# Editing a nanobody against a bacterial DUF433 domain-containing protein

Target, a DUF433 domain-containing protein: MSTKVAHPYITSKEDIGGGKPVIVGTRTRVANIVAYYRLGFSPEELAREFPHLTLSQIHDALSYYYEHQRDIDKEIDENSEENIKKLIQK

Starting nanobody, numbered sequentially along the chain: EVQLLESGGGLVQPGGSLRLSCAASGFTITSGSMYWVRQAPGKGPEWVSTISGGSGSTYYADSVKGRFTISRDNSKNTLYLQMNSLRAEDTAVYYCAKSYEDDDGFLGPYRGQGTLVTVSS

Computed backbone of the complex, before any changes:
């Protein structure tokens, strides 16, 4: 699909977050924000968890998520498996 | 191998108290933040409380502040939620959850199967 929705606060660069979508000017992945969102955090609670982000940036990440749900959900699920492996380490 | 096992749910009258437990295995509960989340019938998940990994700092949703207390016993690798002054709106399945922050700061959700709390007269 070649159709794009403009997201002024979201970028994907190979050397930032492994090429995954992040908030421009930060290393915060959209997937990080969404992982908390999927646990029931409101945008205001997300702003407390990510104090370096504005509500505009958080809402842009959520908007991006709804456009790319399958990709972001897959990223979260894959990283959850890796995180479980790291937790077993000690 | 990694497990989160919630217990302590049940039927309680308004104004009552319950203590929920979450026995963790396969990881150390201080390695990252632990959460309690809940899901009422027909509604989306709601964050309830957080305890941070190393420091043990605690945070609460406004709806439960002053009534609920998150704590842990590191020697038993167990997370707790003390729930006092329970109300009908606290009725939900309660889950403990664990995120692990990797070198890139990513937090992945992992949660148990939940324990049902019913607050009814």
């Amino acid at each position: 699909m070649s159709t794009k929705v403009a997201h002024p606060y979201i970028t994907s660069k190979e050397d930032i977050g492994g090429g995954k979508p992040v908030i421009v000017g930060t290393r915060t992945r959209v997937a990080n924000i969404v992982a908390y969102y999927r646990l029931g955090f409101s945008p205001e609670e997300l702003a407390r968890e990510f104090p370096h982000l504005t509500l505009s940036q958080i809402h842009d990440a959520l908007s991006y998520y709804y456009e790319h749900q399958r990709d972001i959900d897959k990223e979260i699920d894959e990283n959850s498996e890796e995180n479980i492996k790291k937790l077993i380490q000690k | 191998e990694v497990q989160l096992l919630e217990s302590g749910g049940g039927l309680v009258q308004p104004g009552g108290s319950l203590r929920l437990s979450c026995a963790a295995s396969g990881f150390t509960i201080t390695s990252g933040s632990m959460y309690w989340v809940r899901q009422a019938p027909g509604k989306g998940p709601e964050w309830v409380s957080t305890i941070s990994g190393g420091s043990g700092s605690t945070y609460y949703a406004d709806s439960v502040k002053g009534r609920f207390t998150i704590s842990r016993d590191n020697s038993k690798n167990t997370l707790y939620l003390q729930m006092n002054s329970l109300r009908a709106e606290d009725t939900a399945v309660y889950y403990c959850a664990k995120s692990y922050e990797d070198d890139d700061g990513f937090l992945g959700p992992y949660r148990g199967q939940g324990t049902l709390v019913t607050v009814s007269s």

All structures and binding effects here are predictions, and experiments might show something different.

## S55->G, G108->N

In the binder, S55 (CDR2) has no steady contact, while G108 (CDR3) grazes target S80 and N83. What follows from S55->G with G108->N?

Predicted binding is reduced, and the starting design remains the incumbent, the best so far. The mutant cannot be placed reliably on the target, so no contacts explain the loss.

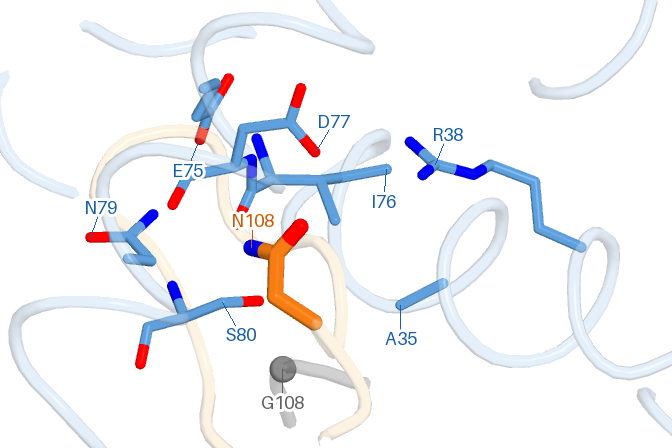
G108->N overlaid on the earlier pose near target N79 and S80, with the old residue gray, the new orange and the target blue. The close-ups each come from a single predicted structure, whose polar contacts are dashed; a bond that most other predictions lack is treated as absent in the text.

## Y100->H, G105->A

In CDR3, Y100 brushes target N83 and L87, and G105 brushes target N32. How do Y100->H and G105->A fare?

The pair is predicted to be harmful, and no reliable pose emerges. A smaller ring or a less flexible loop could be responsible.

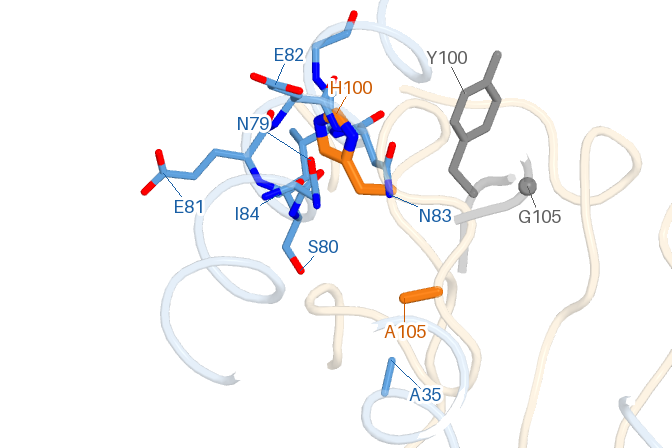
Y100->H and G105->A overlaid on the earlier pose near target N79 and N83.

## T28->S, F106->E, P109->I

T28 in CDR1 has no steady partner, while CDR3's F106 rests on target N32 and P109 on target L39. What do T28->S, F106->E and P109->I do together?

Predicted binding is reduced, with the binder's placement uncertain. Adding a charge while removing proline's backbone constraint may unsettle CDR3.

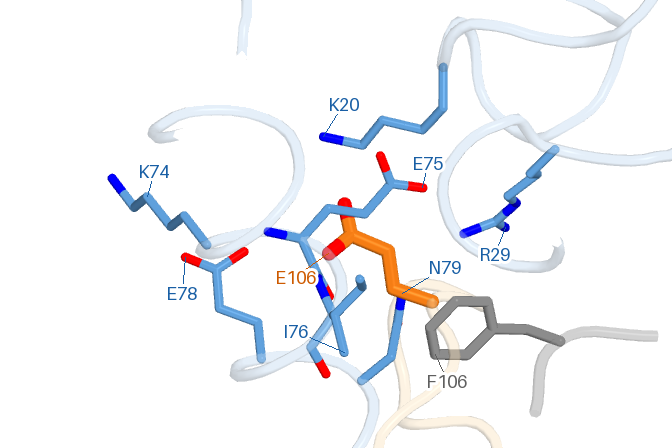
F106->E overlaid on the earlier pose near target R29, E75 and E78.

## F27->M, Y35->G

In CDR1, F27 makes no lasting contact, whereas Y35 lies against target Y36 and F41 and hydrogen-bonds to the former. What is expected of F27->M with Y35->G?

These edits are predicted to be harmful, leaving no dependable pose. Glycine plausibly opens a gap where the tyrosine meets the target's aromatic rings, though F27->M may contribute.

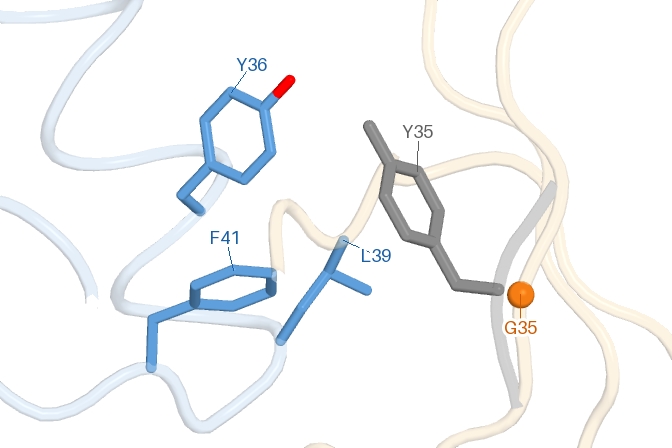
Y35->G overlaid on the earlier pose beside target Y36, L39 and F41.

## E101->Y, F106->Y

CDR3's E101 has no steady partner, and F106 leans on target N32. What happens with E101->Y and F106->Y?

Predicted binding is reduced, although position 106 stays aromatic. The modelled complex is too uncertain to show why.

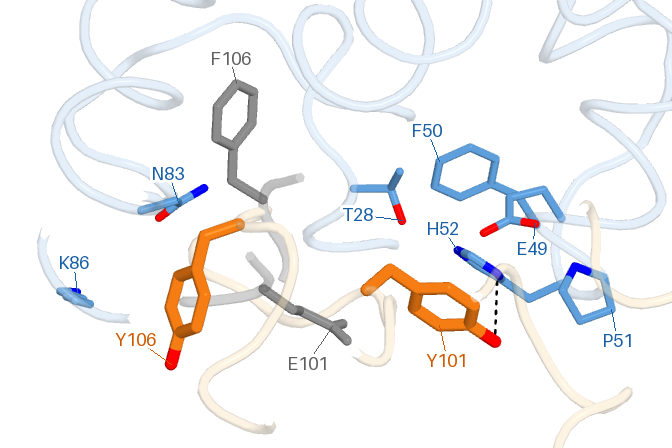
F106->Y and E101->Y, with target E49, F50, H52 and N83.

## G26->F, T50->W, Y100->T

G26 (CDR1) lacks a steady contact, T50 (CDR2) skims target F41, and Y100 (CDR3) skims target N83 and L87. How do G26->F, T50->W and Y100->T affect the design?

The combination is predicted to be harmful and gives no convincing pose. Two large new rings may be hard to accommodate, or the tyrosine may be missed.

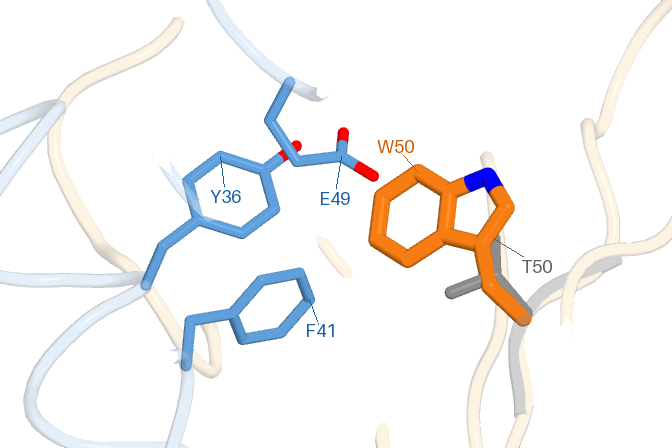
T50->W overlaid on the earlier pose near target Y36, F41 and E49.

## K98->D, F106->P

Within CDR3, K98 just reaches target L87, and F106 sits against target N32. What comes of K98->D with F106->P?

Predicted binding is reduced, and the pose is unresolved. Either the charge reversal or the new backbone restriction might reshape the loop.

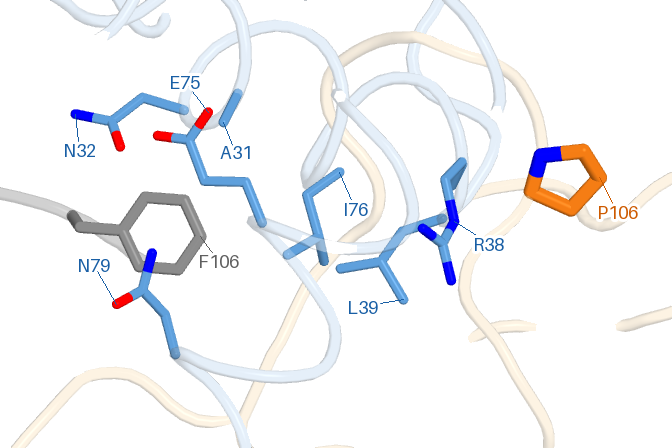
F106->P overlaid on the earlier pose near target A31, N32 and N79.

## Y35->I, Y100->W

Binder Y35 engages target Y36 and F41, while binder Y100 lightly meets target N83 and L87. How does a mutant with Y35->I and Y100->W compare?

The pair is predicted to be harmful, with no trustworthy placement. Like glycine, isoleucine lacks the ring and hydroxyl that Y35 uses, but the bulkier tryptophan could also matter.

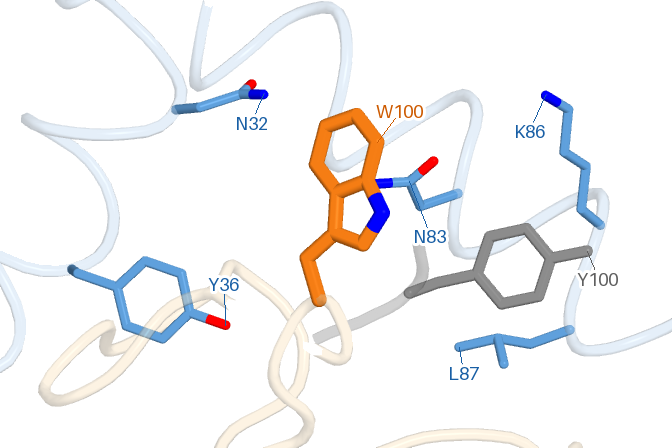
Y100->W overlaid on the earlier pose near target N83, K86 and L87.

## T28->I, I29->D

Neither T28 nor I29 in CDR1 touches the target steadily. What effect do T28->I and I29->D have?

Predicted binding is greatly improved, and this mutant becomes the incumbent. I28 now lies against target K90, D29 has no steady partner, and binder Y35 loses its hydrogen bond to target Y36. These contacts hardly explain so large a gain; an indirect effect on CDR1's shape is possible.

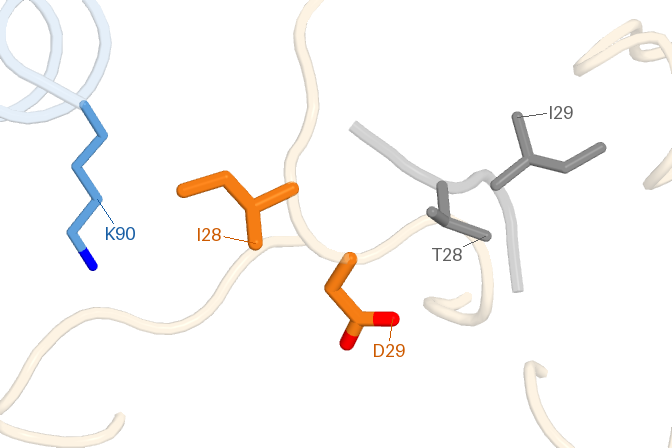
T28->I and I29->D with target K90, the old binder overlaid on the new pose.

## Y59->S, P109->E

In this incumbent, Y59 (CDR2) rests on target R48, and P109 (CDR3) nestles against target A35, Y36 and L39. What do Y59->S and P109->E bring?

They are predicted to be very harmful, and the pose becomes unreliable. Glutamate probably suits that largely nonpolar helical patch poorly, while serine offers R48 little surface.

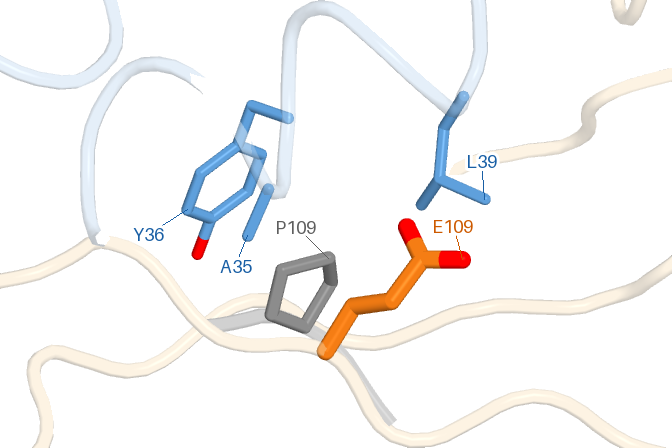
P109->E overlaid on the earlier pose beside target A35, Y36 and L39.

## F106->Q, P109->E

Binder F106 contacts target N32, and binder P109 covers the same nonpolar patch. What if F106->Q accompanies P109->E?

Predicted binding is sharply reduced, with no dependable placement. The glutamate shared with the previous mutant is a likely cause, though it is never tested alone.

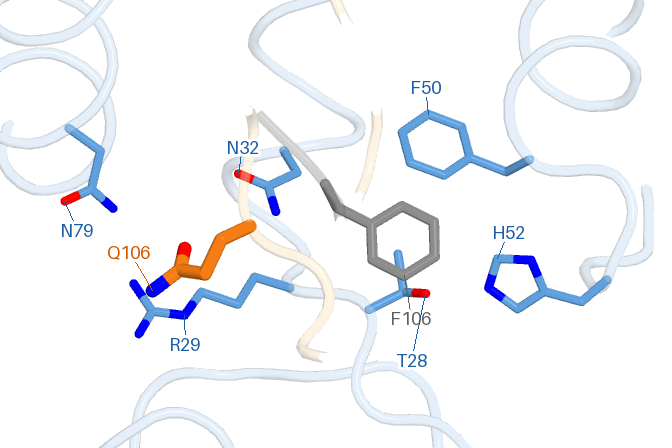
F106->Q with target R29, N32 and F50.

## Y59->Q, L107->Y

Binder Y59 lies along target R48, and CDR3's L107 grazes target N32 and Y36. Where do Y59->Q and L107->Y lead?

Predicted binding is reduced. Q59 still meets R48, while Y107 only brushes Y36. The new ring seems to add little, and glutamine may support arginine less well than an aromatic face does.

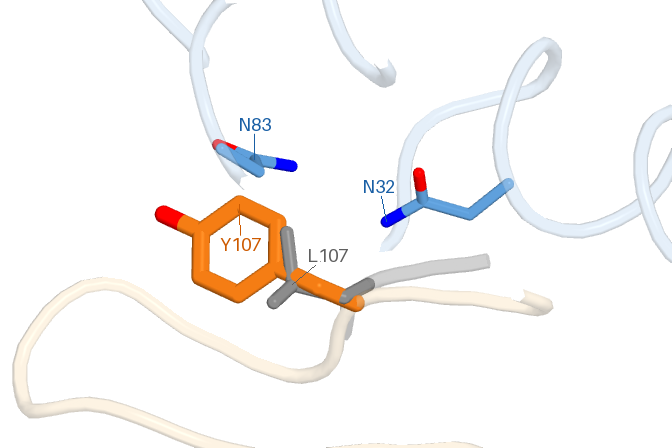
L107->Y with target N32 and N83.

## D102->S, P109->L

In CDR3, D102 skims target N83 and K86, while P109 fits against target A35, Y36 and L39. How do D102->S and P109->L turn out?

They are predicted to be harmful, even though binder Y35 regains its hydrogen bond to target Y36. S102 grazes only N83, and L109 keeps Y36 and L39 but loses A35. Proline's compact shape may matter beyond its nonpolar character.

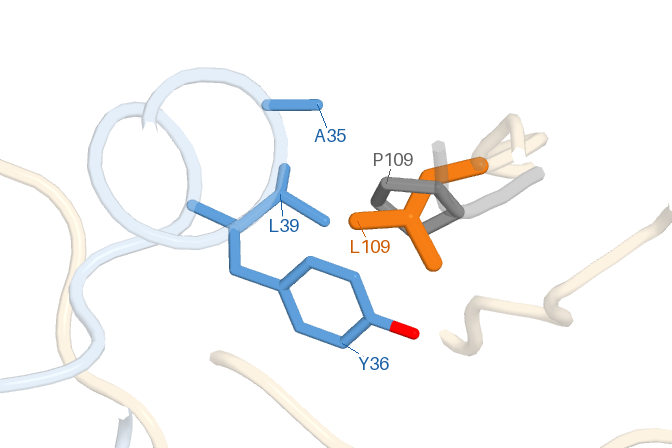
P109->L with target A35, Y36 and L39.

## Y59->R, Y100->W

The incumbent's Y59 leans on target R48, and its Y100 sits against target N83 and L87. What results from Y59->R and Y100->W?

Predicted binding is greatly reduced. W100 keeps both contacts and binder F27 gains one with target I88, but R59 sets a positive charge against R48. Repulsion is a plausible cause, although tryptophan's bulk may contribute.

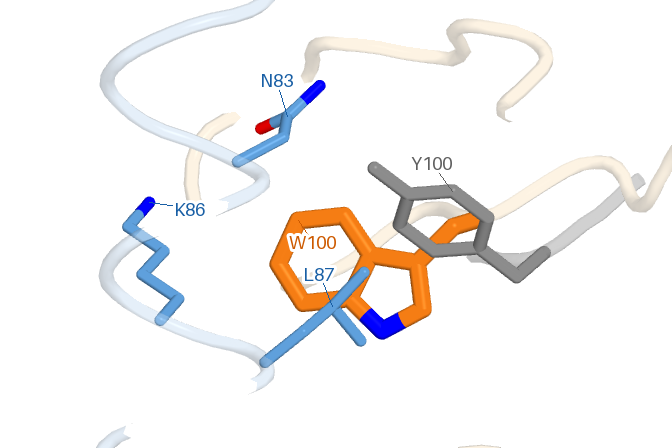
Y100->W with target N83, K86 and L87.

## S31->D, F106->K, P109->L

S31 in CDR1 has no steady partner; in CDR3, F106 meets target N32 and P109 the nonpolar patch. What about S31->D, F106->K and P109->L?

This set is predicted to be very harmful, leaving the pose unresolved. Leucine may again fit less well than proline, and the new charges could add to the cost.

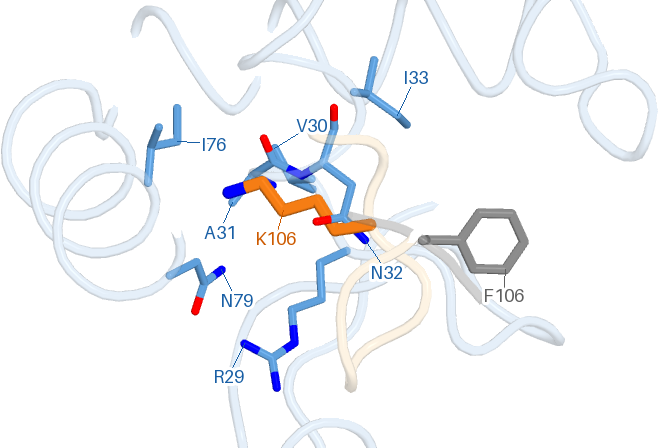
F106->K overlaid on the earlier pose near target R29 and N32.

## I28->T, S99->R

I28 in CDR1 contacts target K90, and S99 in CDR3 just reaches target Y36. What happens when the reversion I28->T joins S99->R?

Predicted binding is improved, making this the incumbent, with D29 retained. R99 forms a salt bridge with target E49 and hydrogen-bonds to its backbone. T28 has no steady contact, binder Y35 recovers its hydrogen bond to target Y36, and binder Y100 loses its packing against target N83. Arginine's reach and positive charge probably outweigh the lost contacts, though neither edit is isolated.

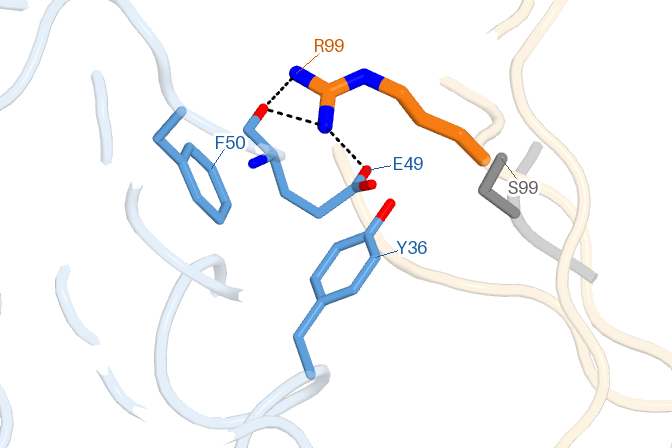
S99->R with target Y36, E49 and F50.

## F106->G, L107->P, G108->Y

In CDR3, F106 rests on target N32, L107's backbone hydrogen-bonds to that residue, and G108 grazes target Y36. How do F106->G, L107->P and G108->Y fare?

Together they are predicted to be helpful, and all are carried forward. P107 keeps the backbone bond and presses against target N32 and F50. Y108 lies against target A35 and N79, hydrogen-bonding to the latter, while binder Y100 gains packing and a hydrogen bond with target N83. Glycine and proline may let the loop turn so that the new tyrosine fits.

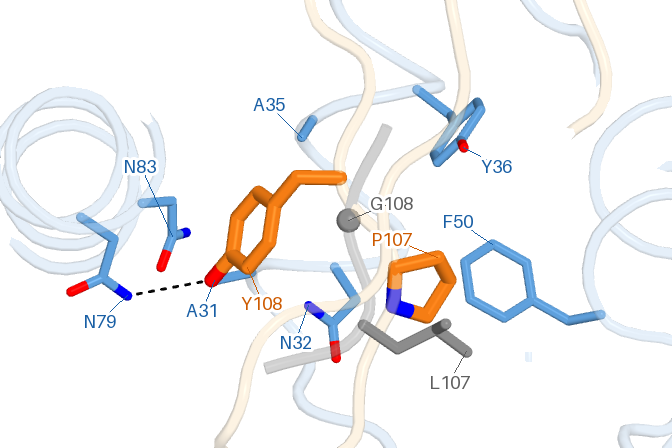
G108->Y and L107->P with target N32, A35, F50 and N79.

## G106->H, P109->N

Binder G106 lightly touches target N32, and binder P109 still covers target A35, Y36 and L39. What do G106->H and P109->N do?

Predicted binding is strongly reduced, so the incumbent stands. No reliable pose remains. Polar asparagine probably suits the patch poorly, and histidine may hinder the remodelled turn.

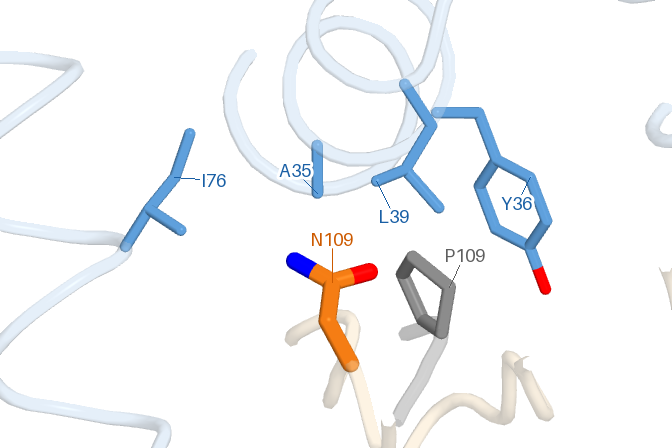
P109->N overlaid on the earlier pose near target A35, Y36 and L39.

## The design with I29->D, S99->R, F106->G, L107->P and G108->Y

The best design overall: EVQLLESGGGLVQPGGSLRLSCAASGFTDTSGSMYWVRQAPGKGPEWVSTISGGSGSTYYADSVKGRFTISRDNSKNTLYLQMNSLRAEDTAVYYCAKRYEDDDGGPYPYRGQGTLVTVSS

Its predicted binding is greatly improved over the start, and its interface is modelled with confidence.

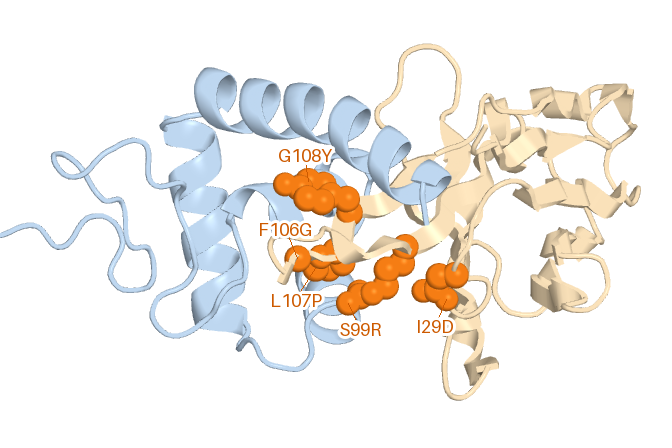
The final complex, with the target pale blue, the binder pale orange and side chains that differ from the start as orange spheres.

What does this target want from a binder? The predictions favor a compact proline at binder position 109 against target A35, Y36 and L39, and a tyrosine at 35 against target Y36, F41 and E49. Framework P45 and W47 extend this surface over target L39, G40, F41 and E45. Binder tyrosines at 59, 100 and 108 offer rings to target R48, N83 and N79 respectively, with hydrogen bonds to both asparagines. Binder P107, following G106, meets target N32 and F50.

Complementary charges complete the modelled interface: binder R99 pairs with target E49, binder D103 with target K86, and binder D104 with target R29. Binder D29 accompanies a large predicted gain without a contact to explain it.

The predictions argue against replacing binder P109, especially with a charged or polar residue, removing the ring from binder Y35, swapping out binder Y100, or placing a positive charge beside target R48. Because every mutant combines edits, these preferences for single positions remain inferences.